# Reading a minibinder's interface with an Ancylostoma SCP domain

Target, an SCP domain-containing protein from Ancylostoma: MNHEFSVAEVMTTQGGTMCQYTEMTDAARKRVRAMHNWRRSQLALGNVQNGRNNYNCSQAANMYKMKYDCDLEKSALDYAKQCTLTPSVAYNQGENVHVGPLENDKTKAIATAVKAWWGQIFRNGVNQRMIFLQNLRDKPNAPIAWSQMAWALSTRIGCAVVNCQSNTFTVCRYRQE

Starting minibinder, 64 residues: MAPLIKRIAAKFEKQGAKNAKEARKFLQEVYKEVERSDELLDEPDYNLVMKYKEKLLEKFKKKR

Predicted complex (target, then binder):
Amino acid sequence: MNHEFSVAEVMTTQGGTMCQYTEMTDAARKRVRAMHNWRRSQLALGNVQNGRNNYNCSQAANMYKMKYDCDLEKSALDYAKQCTLTPSVAYNQGENVHVGPLENDKTKAIATAVKAWWGQIFRNGVNQRMIFLQNLRDKPNAPIAWSQMAWALSTRIGCAVVNCQSNTFTVCRYRQE
Amino acid sequence: MAPLIKRIAAKFEKQGAKNAKEARKFLQEVYKEVERSDELLDEPDYNLVMKYKEKLLEKFKKKR
Repeated sequence: MNHEFSVAEVMTTQGGTMCQYTEMTDAARKRVRAMHNWRRSQLALGNVQNGRNNYNCSQAANMYKMKYDCDLEKSALDYAKQCTLTPSVAYNQGENVHVGPLENDKTKAIATAVKAWWGQIFRNGVNQRMIFLQNLRDKPNAPIAWSQMAWALSTRIGCAVVNCQSNTFTVCRYRQE
Repeated sequence: MAPLIKRIAAKFEKQGAKNAKEARKFLQEVYKEVERSDELLDEPDYNLVMKYKEKLLEKFKKKR
């Protein structure tokens, strides 16, 4: 065990994962990417219900499919380890955070966070013409987390899941390219 | 695969959409089913549903 563990640690760290960092798993990385891309594809088709109304959000013609980004993951991890349990103050790019009960399964933590972020559109809707207009962010009760997921020009995502003392803290960071 | 994905795949095999409007309505029902489910889907599951979606939509694209 200790001998195999030492050798496996070295080899796995250098050659075995989508990213170099072991705090996230490839299963969680793949899940978060696929969950975003599936939902973004439905938004692009006009299939996402706008709040509790019986009409949908407008179609989006330029919705990019996201790629997973290990630098964004590292950025998210460094922040998540601080266990602030709040959104970043100084970070000036796209970010979503989620705080939940302690969860040891990172793939489940990711699913919980993404469903919470995306569910904002169901409860609070957008009451203007478009999801991607700057003034959406300024409105009361705006679905800010959903807007980050739905930002059409986002092309990259990276996430971290950290267990803090009493909570699991999930941070995803986004970049347009 | 996941039971949800097997049900959805069967629904794609059985659907009879005759135009783009009916196809989009069917896809909206698939979207709702996925969003309401507690099953945890992985990337291959999502990729399969995306593949079925693209195949259905391509059927009704205008040529030329």

The site ran along the target helix bearing Arg31, Trp38 and Gln42, took in the loop around Asn47, and reached a neighboring helix bearing Lys115 and Trp118. The binder met it with helices 2 and 3 and the loop between them. All structures and binding changes here were computed, and none was measured. Below, residues belong to the binder unless marked as the target's, and the incumbent is the best design so far.

## The periphery and the main contact face

The first variant changed Ala10 to Lys in helix 1 and Ala20 to Leu in helix 2. Neither alanine had a steady target contact. The pair appeared to have no effect on predicted binding and was dropped. The new side chains made no lasting contact either.

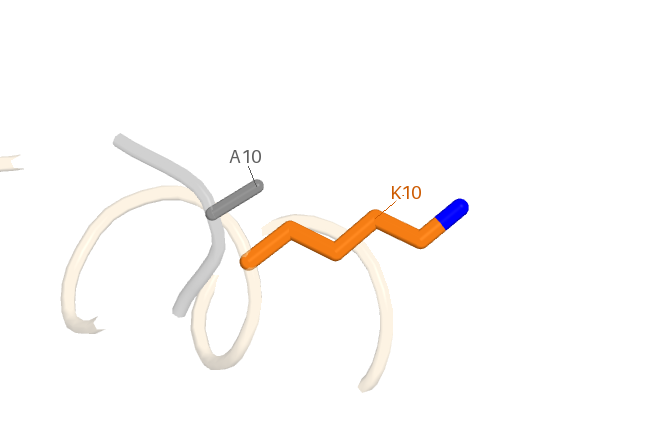
Ala10 to Lys, with no target residue nearby; close-ups show old side chains in gray, new ones in orange and target residues in blue. Only one of the repeated predictions is pictured each time, with dashes for its possible hydrogen bonds; the description keeps to bonds found in a majority of the models.

Next came Leu40 to Arg in the loop, with Glu43 to Ile, Val49 to Thr and Lys53 to Gln in helix 3. The originals had touched, respectively, target Lys108; Lys30, Arg33 and Ala34; Trp38; and Ser41 and Leu45. Predicted affinity declined sharply. Gln53 hydrogen-bonded to target Gln42, but Arg40 found no partner, Ile43 lost the salt bridge to target Arg33, and Thr49 put a polar side chain against target Trp38. Any of these could have contributed.

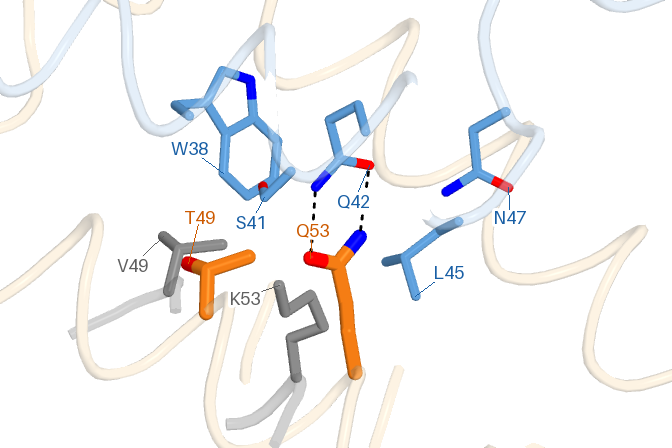
Lys53 to Gln and Val49 to Thr, near target Trp38, Ser41, Gln42 and Leu45.

Another variant combined Gln28 to Thr, Ser37 to Glu, Glu43 to Lys and Leu57 to Trp. Their main target partners had been Asn47, Lys115, Arg33 and Leu45, in that order. Binding was expected to be much weaker, and no reliable pose emerged. Lys43 may have repelled target Arg33, though it was never tested alone.

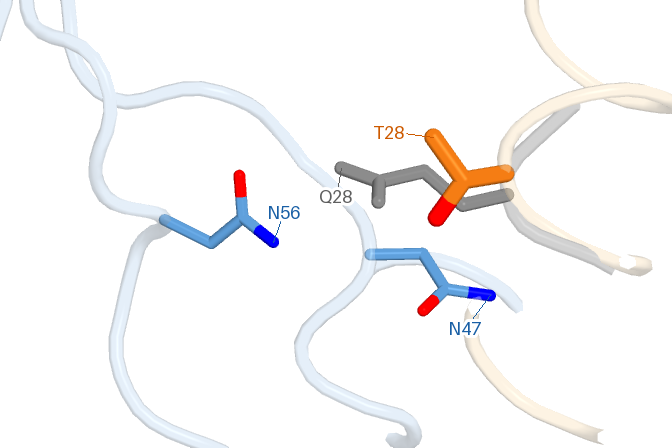
Gln28 to Thr, overlaid on the earlier pose beside target Asn47 and Asn56.

In helix 2, Tyr31 to Leu came with Val34 to Ala. Tyr31 had rested against target Gln42, Asn47 and Val48 and hydrogen-bonded to target Trp118, while Val34 touched target Trp38. The pair appeared to impair modelled binding severely. Placement became uncertain, plausibly because both side chains shrank and the tyrosine hydroxyl was gone.

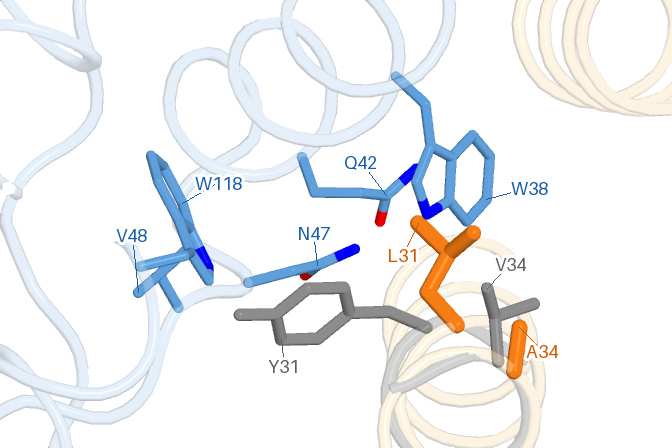
Tyr31 to Leu and Val34 to Ala, overlaid on the earlier pose near target Trp38, Gln42 and Trp118.

## The connecting loop and helix 3

Ser37 to Gln altered a loop residue whose backbone hydrogen-bonded to target Lys115. Computed affinity fell steeply, with no dependable pose. A backbone contact does not readily explain that, but the turn may have needed a small side chain.

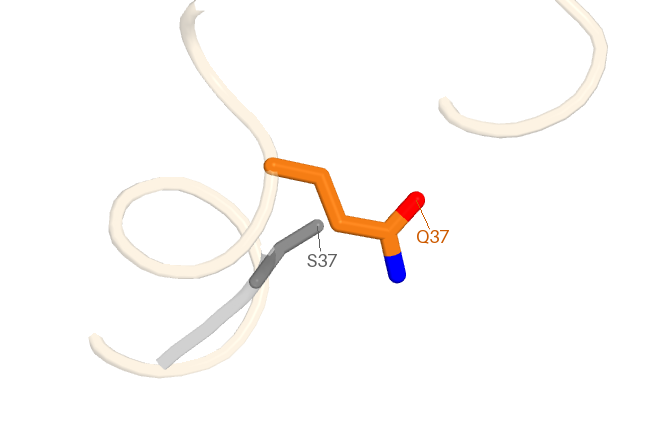
Ser37 to Gln, with no target residue close enough to draw.

Val49 to Ile enlarged a helix 3 side chain lying against target Trp38. It was predicted to tighten binding, and this variant became the incumbent. Ile49 kept that contact, while Leu40 gained one with target Arg31 and Glu35 lost its packing against target Arg39. The extra carbon probably covered the indole better without the polarity threonine had brought.

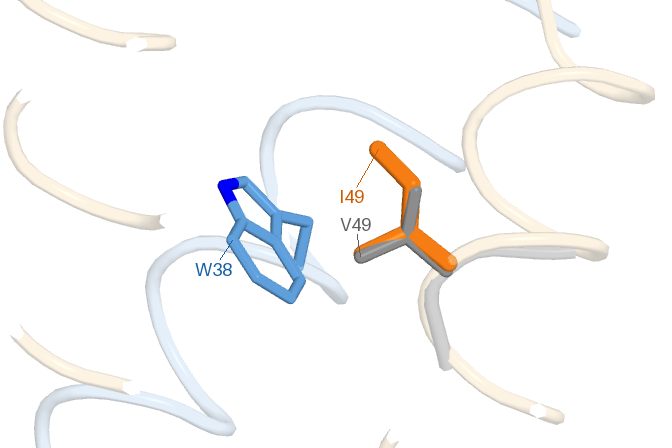
Val49 to Ile beside target Trp38.

## Helix 2 and the target's Asn47 loop

Tyr31 to Gln, Glu35 to Tyr, Glu43 to Trp and Tyr46 to Ile came together. Tyr31 by now also touched target Phe122, the glutamates formed salt bridges with target Arg39 and Arg33, and Tyr46 covered target Ala34, Met35 and Trp38. The set appeared to impair predicted binding greatly. No pose was trustworthy, perhaps because charge pairing and aromatic packing were disrupted at once.

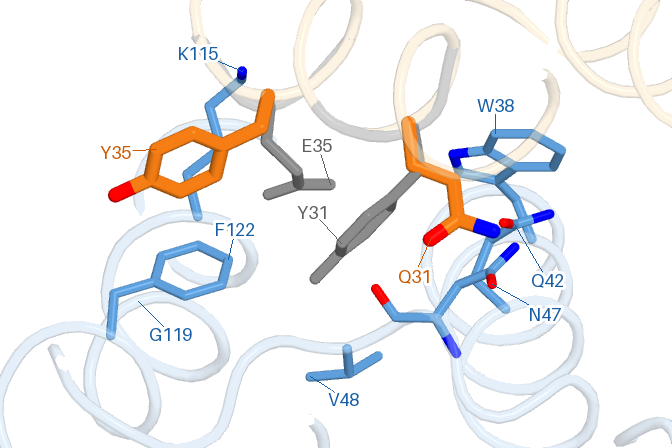
Tyr31 to Gln and Glu35 to Tyr, overlaid on the earlier pose near target Trp38, Gln42 and Phe122.

Tyr31 to Asn, alone, replaced the ring spanning from the target's Asn47 loop to its Trp118. Modelled affinity declined. Asn31 hydrogen-bonded to target Trp38 and touched target Gln42, but seemed too short to reach the tyrosine's other partners.

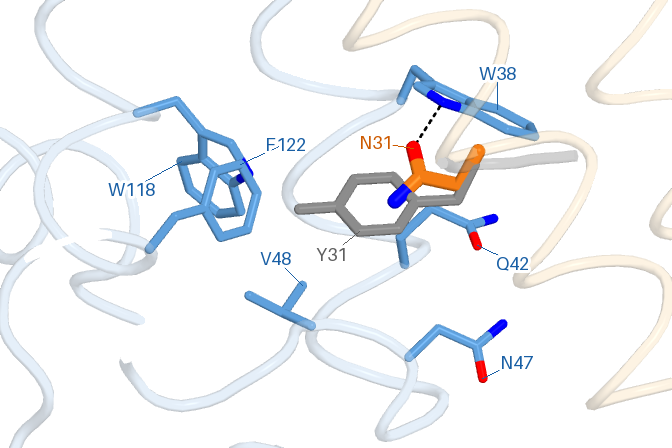
Tyr31 to Asn among target Trp38, Gln42, Asn47 and Trp118.

Gln28 to Glu was paired with Glu35 to Met. Gln28 had hydrogen-bonded to target Asn56 and the backbone of target Asn47, while Glu35 paired with target Arg39. Binding was expected to be far weaker, and the pose was unresolved. Glutamate cannot donate a hydrogen bond as an amide does, and methionine cannot form a salt bridge, so either could have mattered.

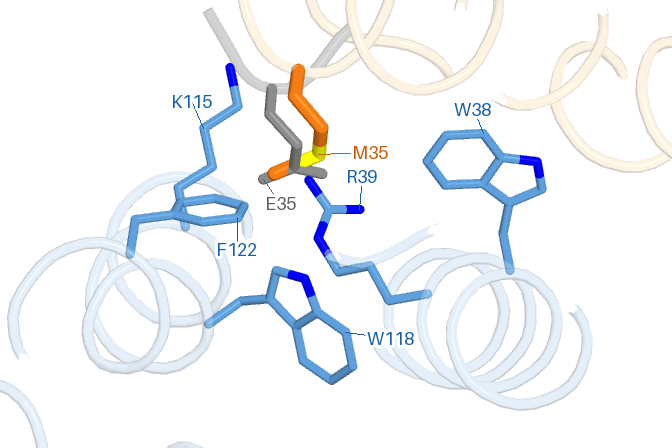
Glu35 to Met near target Trp38, Arg39 and Phe122.

Gln28 to Thr, by itself, shortened a side chain that also lay along target Asn47. It appeared to impair computed binding. Thr28 hydrogen-bonded to that asparagine but lost the packing and the glutamine's original hydrogen bonds, suggesting that reach mattered.

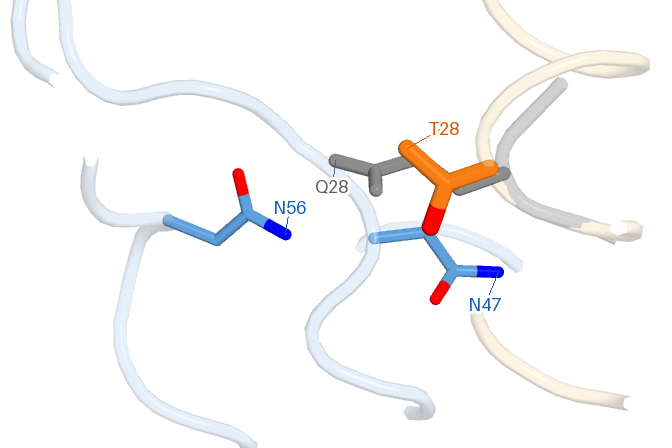
Gln28 to Thr beside target Asn47 and Asn56.

The next variant carried Arg24 to Lys, Leu27 to Ile, Gln28 to Lys and Lys53 to Gln. Arg24's backbone and Gln28 had bonded to target Asn47, while Leu27 and Lys53 only grazed the target. Predicted affinity held steady, and the incumbent stayed. Positions 24 and 28 lost those bonds, but Lys28 still lay along target Asn47, and Gln53 bonded to target Trp38 and Gln42. Gains and losses may have cancelled.

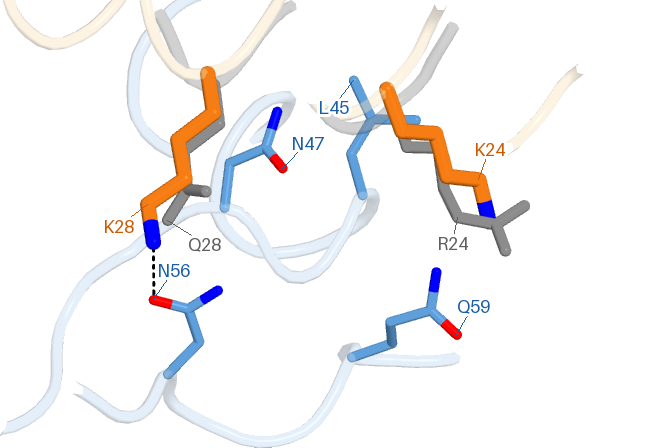
Gln28 to Lys and Arg24 to Lys near target Asn47 and Asn56.

Tyr31 to Trp put a larger ring where the phenol had met target Val48, Trp118 and Phe122. It was predicted to weaken binding greatly, and no credible pose remained. Aromaticity was apparently not enough, since the indole is bulkier and lacks the hydroxyl.

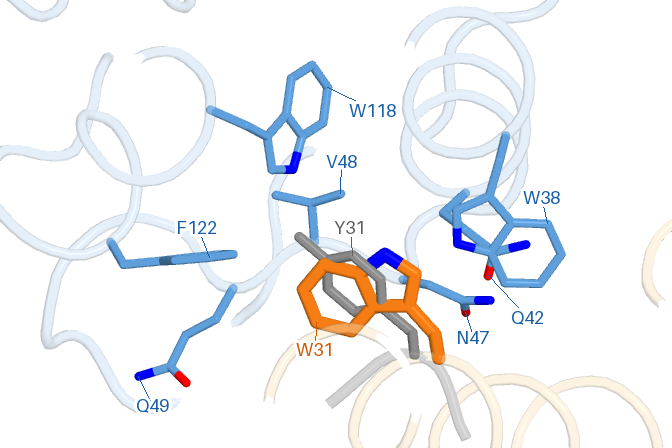
Tyr31 to Trp among target Trp38, Val48, Trp118 and Phe122.

## Around target Trp38 and Gln42, and the outer positions

Met50 to Lys placed a charge where helix 3 touched target Trp38 and Ser41. It appeared to leave modelled binding unchanged and was not kept. Lys50 made no stable contact, so the methionine's packing was probably dispensable, or offset by Tyr31 settling against target Trp38.

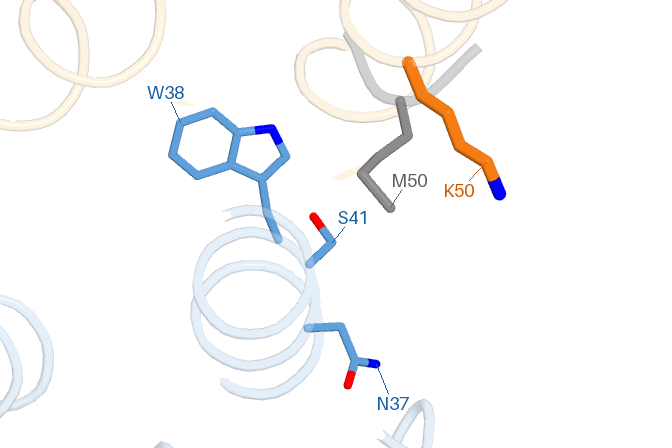
Met50 to Lys near target Asn37, Trp38 and Ser41.

Leu27 to Ser and Lys53 to Gln replaced residues that skimmed target Gln42 and Leu45. Computed affinity improved, and both passed into the new incumbent. Ser27 hydrogen-bonded to target Asn47, Gln53 bonded to target Gln42, and Tyr31 gained contact with target Trp38. Neutral polar groups likely suited those target amides, though neither replacement was isolated.

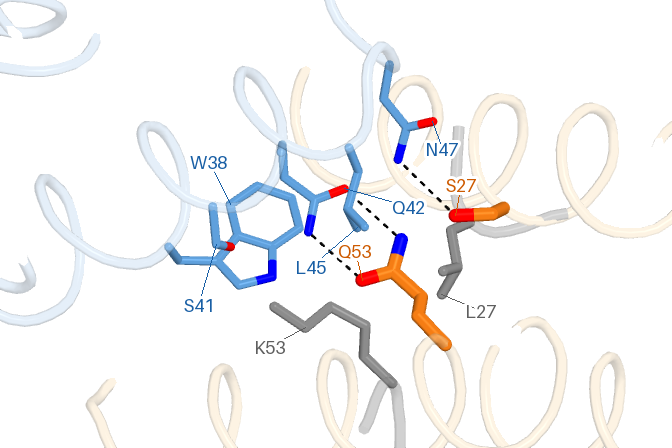
Lys53 to Gln and Leu27 to Ser near target Trp38, Gln42 and Asn47.

Pro3 to Glu changed a residue near the N-terminus with no target partner. Binding was expected to be no different, and the proline stayed. Glu3 also remained out of contact.

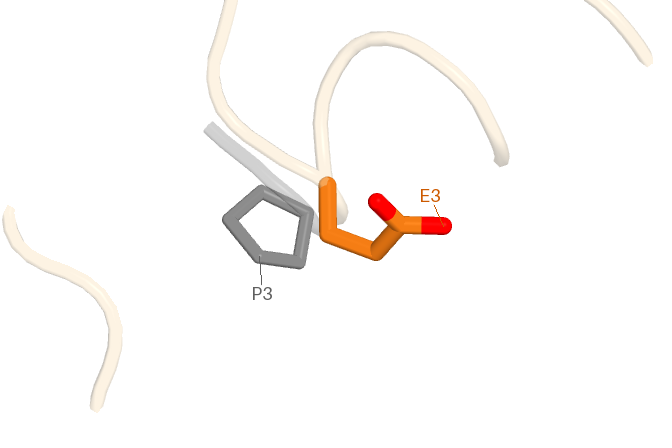
Pro3 to Glu, with no target residue close enough to draw.

Tyr31 to Leu and Gln53 to Val replaced the hydrogen-bond partners of target Trp118 and Gln42. They appeared to impair predicted binding severely. The binder shifted, Leu31 only brushed the target, Val53 lost contact, and Ser27 and Gln28 let go of target Asn47. This fit an anchoring role for Tyr31, though Val53 may have shared the blame.

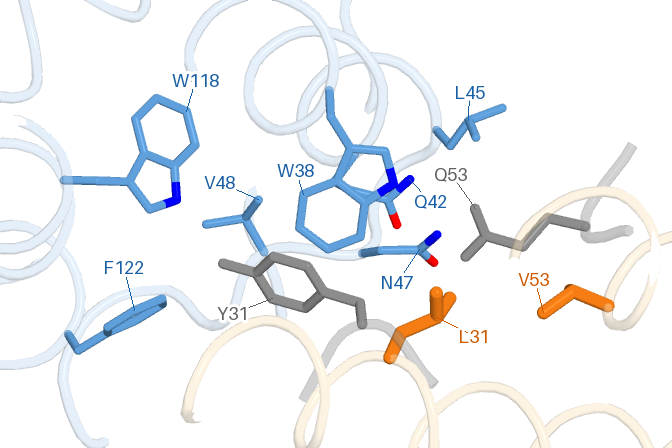
Tyr31 to Leu and Gln53 to Val near target Trp38, Gln42 and Trp118.

Ala17 to Val in a loop, Gln28 to Lys and Arg36 to Ala in helix 2, and Tyr52 to Glu in helix 3 came together. Only Gln28 had a steady partner, target Asn47. Modelled affinity improved, and all were kept. Lys28 retained the packing without the hydrogen bond, and the others remained off the interface. Elsewhere, Glu35 and Gln53 gained contact with target Trp38 and Leu40 with target Ala111, while contacts including Asp42's salt bridge to target Arg31 were lost. The contacts did not single out a cause.

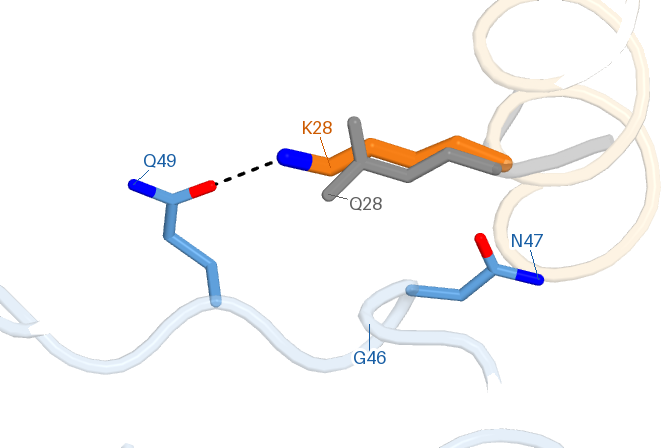
Gln28 to Lys beside target Gly46, Asn47 and Gln49.

## The interface as a whole

That variant was the best overall, with a confidently modelled interface and far better predicted binding than the start. It carried Val17, Ser27, Lys28, Ala36, Ile49, Glu52 and Gln53.

Final design: MAPLIKRIAAKFEKQGVKNAKEARKFSKEVYKEVEASDELLDEPDYNLIMKEQEKLLEKFKKKR

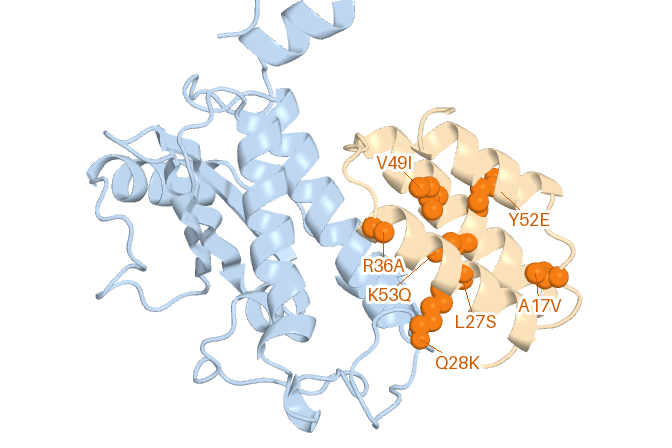
The final complex, with the target pale blue, the binder pale orange and side chains that differ from the start as orange spheres.

The predictions favored tyrosine at position 31, bridging the target's Asn47 loop and Trp118, and nonpolar cover for target Trp38 from Val34, Tyr46 and Ile49. They favored a long side chain at 28 and, as a pair, neutral hydrogen-bonding residues at 27 and 53. Glu35 and Glu43 remained paired with target Arg39 and Arg33, although they were only ever replaced in groups.

They disfavored smaller or bulkier residues at 31, threonine at 28, glutamine in place of Ser37, and combinations that removed those salt bridges.